# Replacements on a Designed Binder for a HicB-like Antitoxin

Our target was the HicB-like antitoxin of toxin-antitoxin system domain-containing protein, from Bacteria.

Target sequence: MSYRIRLLETEEGWSVSCLDLPGCHSQGANRDEALANIREAIALWLEVEAEEGGVRSVETMELAI

Starting binder, our first reference: GKILRIKLKINGKDYELIIDENKNITLKSLDGSEPDRKIEKISSEVYRELFSSGSPWPAEKAELVDDKLKLRLRNDNGESLFTVTKELKQ

In silico complex, binder last:
């Protein structure tokens, strides 16, 4: 399983986002640290999805009030 | 400045993550049993979401393993932020 990430080197260090997982971001003082941290953030994202994985259907609707 | 306070629970114990206007982050045990811990800055994307929001972002899930703090933050709109940072050891 692979995920697309975006790495940015900035004055503050490395910033990283997982493009395939909304809200999944991390950082590090160097590139290797940032990569390790985003892997752990991705794992956390997937753990939460697995915990909620018993969902059979989701409905979203607007109700007039 | 604006200061953010995010309540966490780690291994059944209550903490508060305090983010000041200079991006200094402190993890404070609410029962007073531990000294305050300094935490490494979080990503600019996470800062932007936290500080620009009119809603709080409580931590729905938090783990501290070795020096790594792993967070799921969730706002009133059901949006989540997933990030990993670390304790600064001095």
């Amino acid at each position: 399983m692979s995920y697309r990430i975006r790495l940015l080197e900035t004055e503050e260090g490395w910033s990283v986002s997982c493009l395939d997982l909304p809200g999944c971001h991390s950082q590090g003082a160097n590139r290797d640290e940032a990569l390790a941290n985003i892997r752990e953030a991705i794992a956390l994202w997937l753990e939460v999805e697995a915990e909620e994985g018993g969902v059979r259907s989701v409905e979203t609707m607007e109700l007039a009030i | 400045g604006k200061i953010l306070r995010i309540k966490l629970k780690i291994n059944g114990k209550d903490y508060e993550l305090i983010i000041d206007e200079n991006k200094n982050i402190t993890l404070k045990s609410l029962d007073g049993s531990e000294p305050d811990r300094k935490i490494e800055k979080i990503s600019s994307e996470v800062y932007r979401e936290l500080f620009s929001s009119g809603s709080p972002w409580p931590a729905e899930k938090a783990e501290l393993v070795d020096d790594k703090l792993k967070l799921r933050l969730r706002n009133d709109n059901g949006e989540s932020l997933f990030t990993v940072t670390k304790e600064l050891k001095q």

Every structure and every change in binding described here was computed by a model; none was measured.

## Threonine 83 to glutamate

The first mutant carried one replacement, threonine 83 to glutamate, in the binder's seventh strand. It was predicted to reduce affinity, so the reference stayed as it was. Thr83 had used its side chain to hydrogen-bond to the backbone of the target's His25. The model could not place the mutant reliably, so we cannot say what Glu83 touched. A plausible reason is that glutamate, larger and negatively charged, was a poor substitute for a small, neutral side chain.

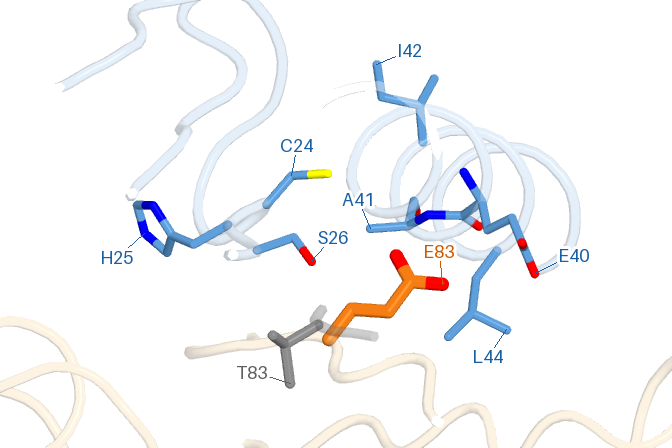
Threonine 83 to glutamate, laid onto the earlier pose, near target residues Cys24, His25 and Ser26, with the old side chain in gray, the new one in orange and the target in blue. Only one of the repeated predictions is pictured each time, with dashes for its possible hydrogen bonds; the text counts only contacts that most of the models share.

## Glutamate 40 to leucine, lysine 41 to valine, valine 46 to tyrosine, glutamate 63 to alanine

The next mutant combined glutamate 40 to leucine and lysine 41 to valine in a loop, valine 46 to tyrosine in the first helix, and glutamate 63 to alanine in strand five. It came out behind in the prediction, and the reference was kept. Binder Glu40 and Glu63 had sat near target acids, Glu33 and Glu47, so removing their charge might have looked attractive. Lys41 had only brushed the target's Glu12 and Gln27, while Val46 had packed against His25. No dependable pose emerged, and the four effects cannot be separated.

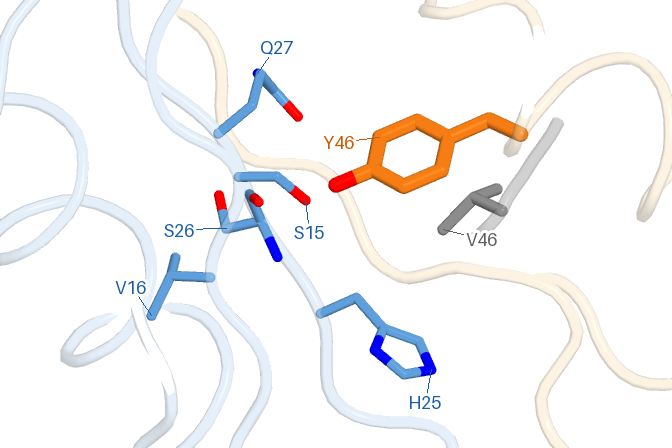
Valine 46 to tyrosine, laid onto the earlier pose, near target residues Ser15, His25, Ser26 and Gln27.

## Valine 46 to isoleucine, arginine 72 to histidine, lysine 86 to aspartate

Here valine 46 to isoleucine was joined by arginine 72 to histidine in strand six and lysine 86 to aspartate in strand seven. The mutant scored below the reference, which did not change. Arg72 had packed on the target's Val48 and formed a salt bridge with Glu52; Lys86 had paired with Glu33. Two positive charges facing an acidic target were therefore given up, a possible cost. The new contacts could not be modelled with confidence, and the blame cannot be shared out.

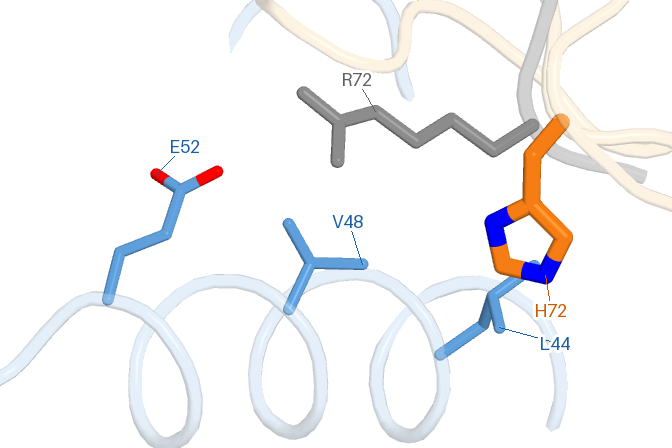
Arginine 72 to histidine, laid onto the earlier pose, near target residues Leu44, Val48 and Glu52.

## Valine 46 to isoleucine

Next, valine 46 to isoleucine was tested alone. It was expected to reduce affinity, and the reference was retained. Val46 had packed on the target's His25 from the first helix. Isoleucine is also apolar and only slightly larger, so the old contact does not explain the loss, and the new placement was too uncertain to help. What we did learn was that, in this reference, the replacement was unfavorable by itself.

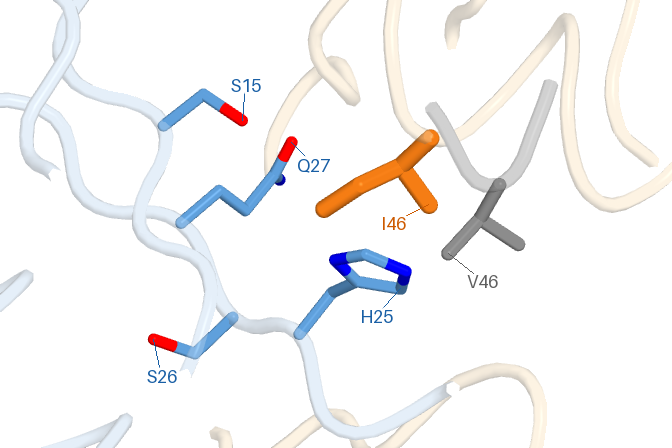
Valine 46 to isoleucine, near target residues Ser15, His25, Ser26 and Gln27.

## Lysine 41 to arginine, serine 43 to glycine, lysine 70 to glutamine

This mutant brought together lysine 41 to arginine and serine 43 to glycine in the loop, and lysine 70 to glutamine in strand six. Predicted affinity was lower, and nothing was carried forward. Lys70 had made a salt bridge with the target's Glu40, which neutral glutamine could not keep; that may have contributed. Ser43 had hydrogen-bonded to target Gln27 through its backbone, and Lys41 had made only light contact. Without a trustworthy pose, the three replacements remain entangled.

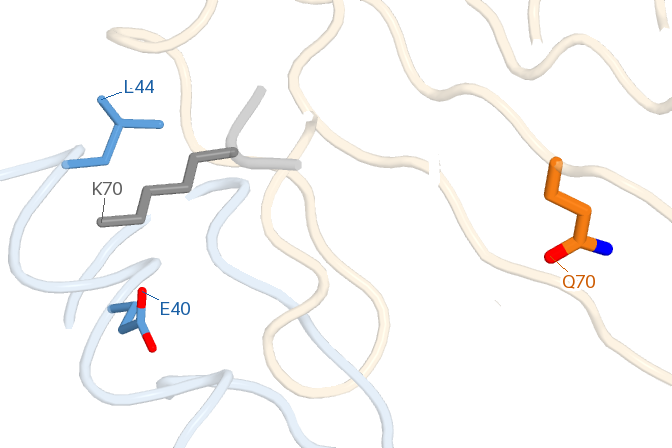
Lysine 70 to glutamine, laid onto the earlier pose, near target residues Glu40 and Leu44.

## Threonine 26 to isoleucine, glutamate 49 to isoleucine, arginine 72 to histidine, threonine 85 to leucine

Four replacements came next: threonine 26 to isoleucine in strand three, glutamate 49 to isoleucine in the first helix, arginine 72 to histidine, and threonine 85 to leucine in strand seven. Together they were predicted to enhance affinity by a large margin, and all four entered the new reference.

Glu49 had made no steady target contact, whereas Ile49 packed on the target's His25. His72 kept the packing on Val48 but lost Arg72's salt bridge with Glu52. Leu85 gave up Thr85's hydrogen bond to Gln27 for a light touch, while binder Glu40 gained a hydrogen bond to that same glutamine. Residue 26 stayed out of contact. Packing by Val46 on His25, Leu81 on Gly23 and Phe82 on Cys24 disappeared. The new apolar contact at 49 may have helped, but no mutant isolated it.

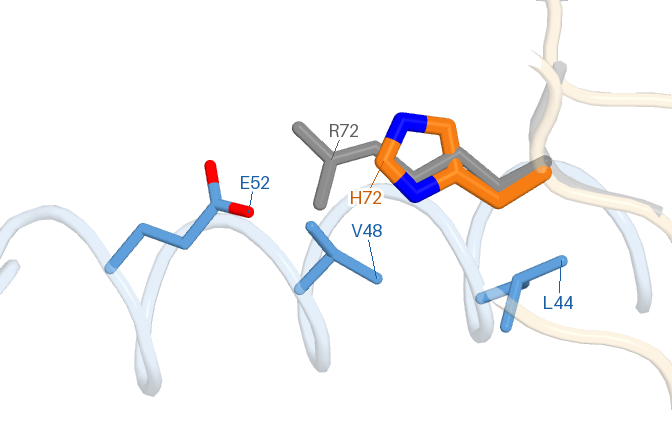
Arginine 72 to histidine, near target residues Leu44, Val48 and Glu52.

## Lysine 86 to aspartate

Against this new reference, lysine 86 to aspartate was tried alone. It was predicted to destabilize the complex strongly, and Lys86 stayed. That lysine had packed on the target's Glu33 and formed a salt bridge with it. Aspartate reverses the charge, so lost attraction is a reasonable inference for this reference, though the mutant's own pose was unreliable.

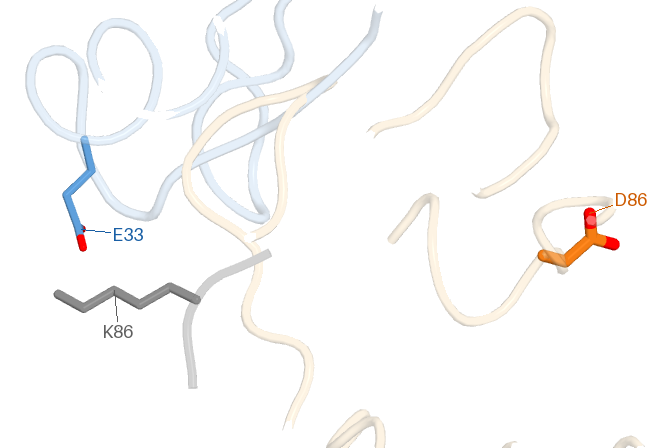
Lysine 86 to aspartate, laid onto the earlier pose, near target residue Glu33.

## Serine 80 to threonine

Serine 80 to threonine, also in strand seven, followed as a single replacement. It scored far below the reference and was set aside. Both side chains only grazed the target's Pro22 and Gly23. Elsewhere, Lys41 gained a backbone hydrogen bond to Gln27, and Ser43 and Leu85 packed on that residue, while Val84 lost its backbone hydrogen bond there. Those contacts do not account for so large a predicted drop.

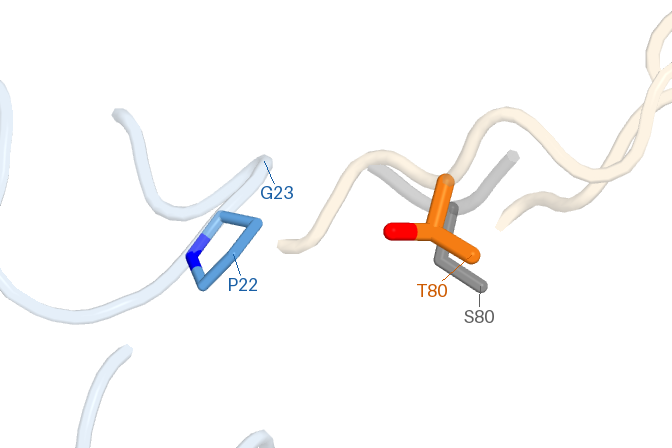
Serine 80 to threonine, near target residues Pro22 and Gly23.

## Lysine 68 to histidine, lysine 70 to leucine, serine 80 to alanine, lysine 86 to glutamine

The next mutant held lysine 68 to histidine, lysine 70 to leucine, serine 80 to alanine and lysine 86 to glutamine. It came out far behind in the prediction, leaving the reference intact. Lys68 had hydrogen-bonded to the target's Asn37 and paired with its Glu40; Lys70 had also paired with Glu40, and Lys86 with Glu33. Weakening or removing three positive charges beside target acids is a likely part of the problem. The replacements were not separated, and their new contacts were unclear.

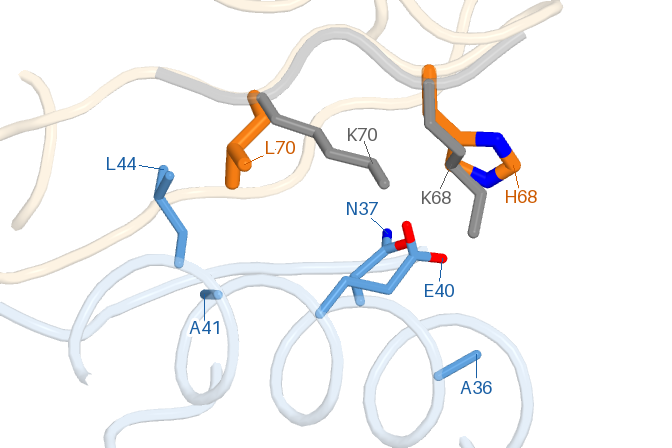
Lysine 68 to histidine and lysine 70 to leucine, laid onto the earlier pose, near target residues Asn37, Glu40 and Leu44.

## Valine 46 to isoleucine, tyrosine 47 to lysine, lysine 86 to aspartate

Two familiar replacements, valine 46 to isoleucine and lysine 86 to aspartate, then returned with tyrosine 47 to lysine in the first helix. This time the combination scored above the reference, and all three were carried forward.

Ile46 still touched the target only lightly, and residue 47 made no steady contact before or after. Asp86 sat close to the like-charged Glu33 but hydrogen-bonded to the target's Asn37. Lys41 gained a salt bridge with Glu12 and a backbone hydrogen bond to Gln27, and Ser43 gained a hydrogen bond to Gln27. In exchange, Lys23 lost its salt bridge with Glu12, Glu45 its hydrogen bond to Ser17, and Lys68 its salt bridge with Glu40. The new polar contacts may have offset the charge clash, but the gain belongs to the set.

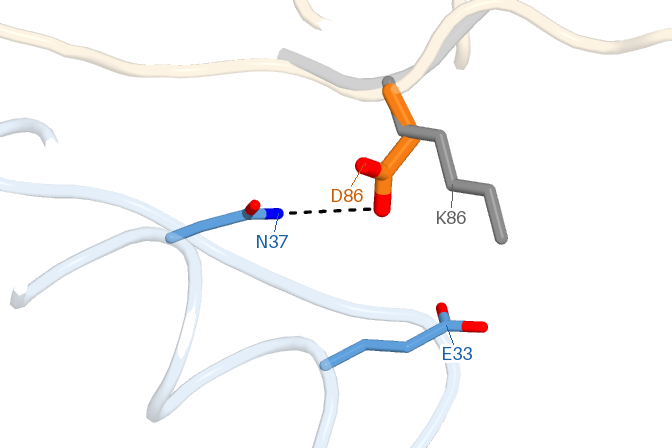
Lysine 86 to aspartate, near target residues Glu33 and Asn37.

## Aspartate 86 to lysine

Was Asp86 merely tolerated? Aspartate 86 to lysine tested that directly. The mutant was expected to reduce affinity, so Asp86 stayed. Lys86 recovered the salt bridge with the target's Glu33 but lost the hydrogen bond to Asn37. Salt bridges from Lys23 to Glu12 and Lys68 to Glu40 also returned, while Lys41 lost its own with Glu12 and Ser43 its hydrogen bond to Gln27. Charge pairing alone evidently did not settle this position; losing the Asn37 contact may have mattered.

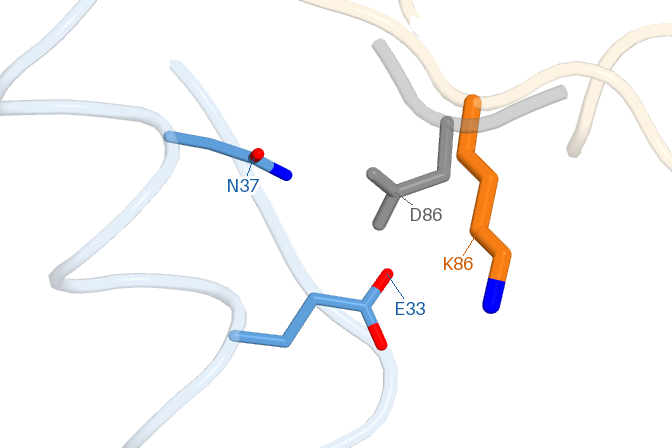
Aspartate 86 to lysine, near target residues Glu33 and Asn37.

## Glutamate 40 to glutamine, isoleucine 49 to leucine, lysine 68 to leucine, leucine 81 to phenylalanine

We then saw glutamate 40 to glutamine, isoleucine 49 to leucine, lysine 68 to leucine and leucine 81 to phenylalanine together. Predicted affinity was much lower, and the reference was unchanged. Binder Glu40 had packed on and hydrogen-bonded to the target's Gln27; Ile49 and Leu81 had packed on His25; Lys68 had hydrogen-bonded to Asn37. Leucine cannot replace that last polar contact, one possible cost among four. The replacement contacts could not be resolved.

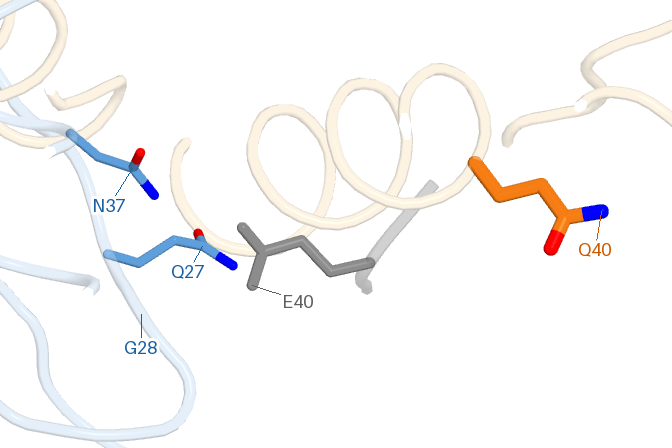
Glutamate 40 to glutamine, laid onto the earlier pose, near target residues Gln27, Gly28 and Asn37.

## Leucine 81 to phenylalanine

One member of that set, leucine 81 to phenylalanine, was next examined alone. The prediction was essentially level, and leucine was kept. Both side chains packed on the target's His25, consistent with either large apolar group being accepted here. Ile46 also gained packing on Ser26 and Gln27, without a clear predicted benefit.

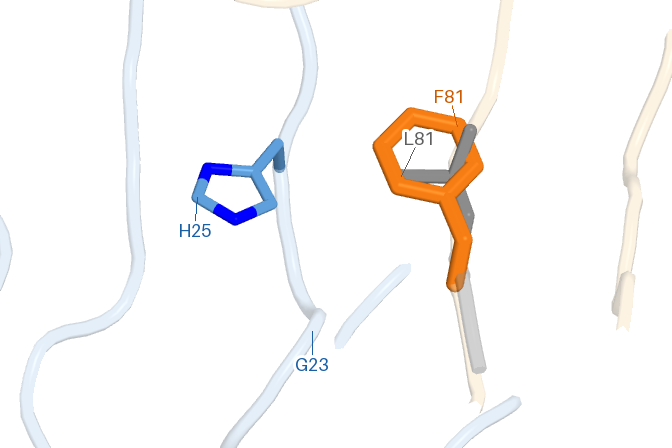
Leucine 81 to phenylalanine, near target residues Gly23 and His25.

## Glutamate 40 to leucine, leucine 85 to glutamine, aspartate 86 to proline

This mutant combined glutamate 40 to leucine, leucine 85 to glutamine and aspartate 86 to proline. It was predicted to destabilize the complex markedly, and none was adopted. Binder Glu40 and Asp86 had hydrogen-bonded to the target's Gln27 and Asn37, respectively, and Leu85 had packed on Gln27. Leucine and proline side chains cannot make such hydrogen bonds, which may have hurt. The pose was not dependable enough to show more.

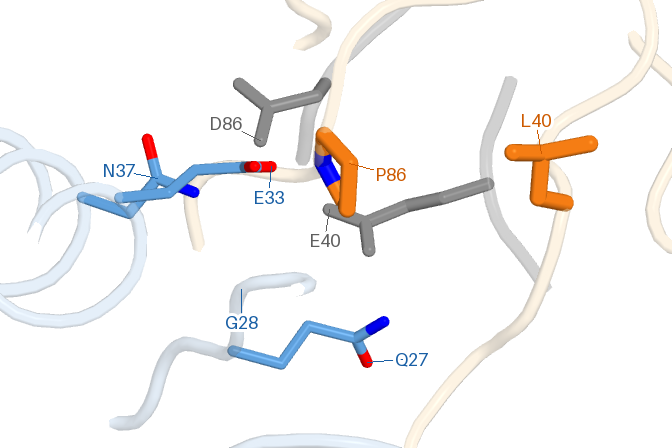
Aspartate 86 to proline and glutamate 40 to leucine, near target residues Gln27, Glu33 and Asn37.

## Isoleucine 42 to valine, lysine 61 to alanine, arginine 74 to leucine, valine 84 to alanine

Isoleucine 42 to valine, lysine 61 to alanine, arginine 74 to leucine and valine 84 to alanine came as another group. The mutant scored well below the reference, which remained in place. Lys61 had formed salt bridges with the target's Glu47 and Glu51, and Arg74 with Glu52. Val84 had packed on Asn37, Glu40 and Ala41, and Ile42 had barely reached Gln27. Losing two positive charges and trimming an apolar side chain could each have contributed; no confident structure let us divide the effect.

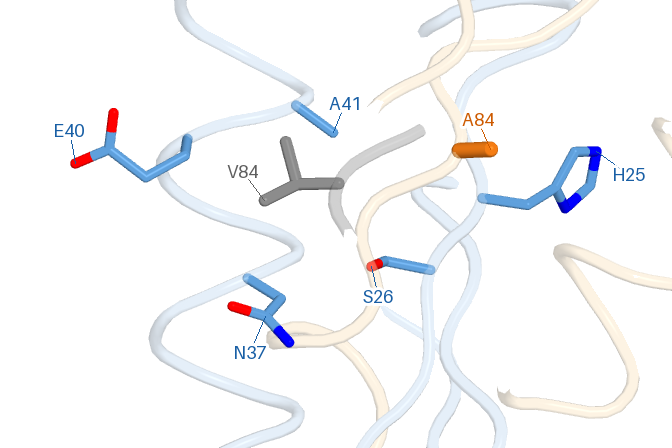
Valine 84 to alanine, laid onto the earlier pose, near target residues Ser26, Asn37, Glu40 and Ala41.

## Proline 58 to glutamate

Proline 58 to glutamate, in strand five, was a lone replacement away from the target. It was predicted to enhance affinity, and Glu58 joined the reference. Neither residue made a steady target contact, so the interface offers no explanation. An effect within the binder itself is possible, but untested.

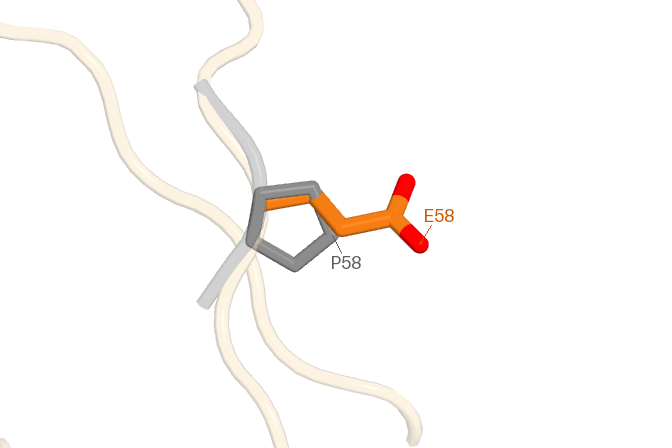
Proline 58 to glutamate, with no target residue close enough to be drawn.

## Isoleucine 46 to lysine, leucine 71 to glutamine, serine 80 to threonine

The following mutant had isoleucine 46 to lysine, leucine 71 to glutamine and serine 80 to threonine. It was expected to reduce affinity greatly, and the reference held. Ile46 had packed on the target's Ser26, Leu71 had lightly touched Leu44, and Ser80 had skimmed Gly23. Swapping two apolar side chains for polar ones may have been costly, but serine 80 to threonine had already done badly alone in an earlier reference. The new pose was uncertain.

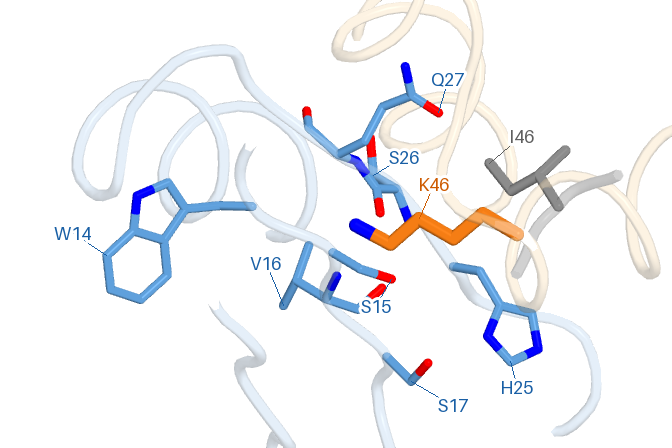
Isoleucine 46 to lysine, laid onto the earlier pose, near target residues Ser15, His25, Ser26 and Gln27.

## Isoleucine 42 to leucine

Isoleucine 42 to leucine, in the loop, was also tested alone. It made practically no difference to predicted affinity, and isoleucine was kept. Leu42 brushed the target's Glu12 as well as Gln27, and Ile46 gained packing on His25. The two side chains are alike in size and polarity, which fits the level result.

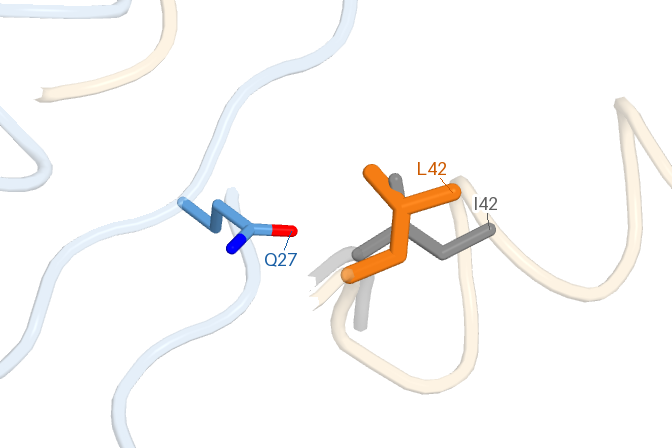
Isoleucine 42 to leucine, near target residue Gln27.

## The final design

The best design was therefore the reference containing Glu58. It differed from the start by threonine 26 to isoleucine, valine 46 to isoleucine, tyrosine 47 to lysine, glutamate 49 to isoleucine, proline 58 to glutamate, arginine 72 to histidine, threonine 85 to leucine and lysine 86 to aspartate. Its predicted affinity was far higher than the starting design's.

Final binder: GKILRIKLKINGKDYELIIDENKNIILKSLDGSEPDRKIEKISSEIKRILFSSGSPWEAEKAELVDDKLKLHLRNDNGESLFTVLDELKQ

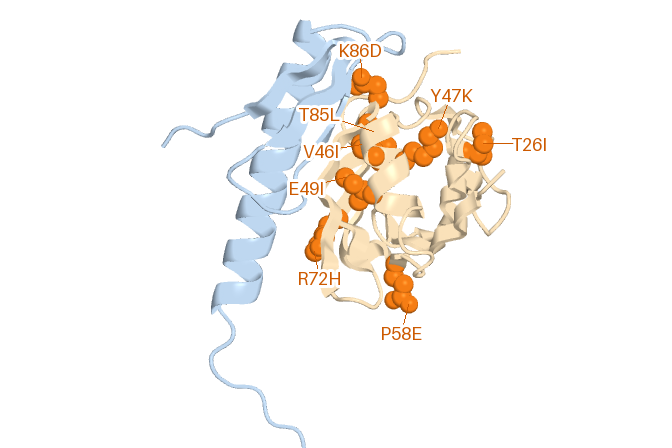
The whole final complex, with the target in pale blue, the binder in pale orange and the side chains that differ from the start as orange spheres.

## What this target wants from a binder

The predictions favor an apolar centre with charged and polar partners around it. In the final model, Phe82 packed on the target's Leu44, Trp45 and Val48 and paired with Gly23 and His25 through its backbone; it was never varied. Ile49 and Leu81 packed on His25, and position 81 accepted phenylalanine equally well. Val84 filled the space by Asn37, Glu40 and Ala41.

Facing the target's acidic helix, positive side chains suited positions 61, 70 and 74, where Lys61, Lys70 and Arg74 formed salt bridges. Every mutant that neutralized them fared worse, though always alongside other replacements. Lys68 suited Asn37, with the same caution. Positive charge was no universal rule: position 86 preferred lysine in one reference and aspartate in a later one, where it reached Asn37.

Near Gln27, binder Glu40 and Ser43 supplied polar contacts, and their replacements lost only in groups. Thr83 is best kept, since glutamate failed there alone, and so is Ser80, where even threonine carried a large predicted penalty. The predictions advise against removing several charged partners at once, and against assuming that a replacement's effect will survive a change in its surroundings.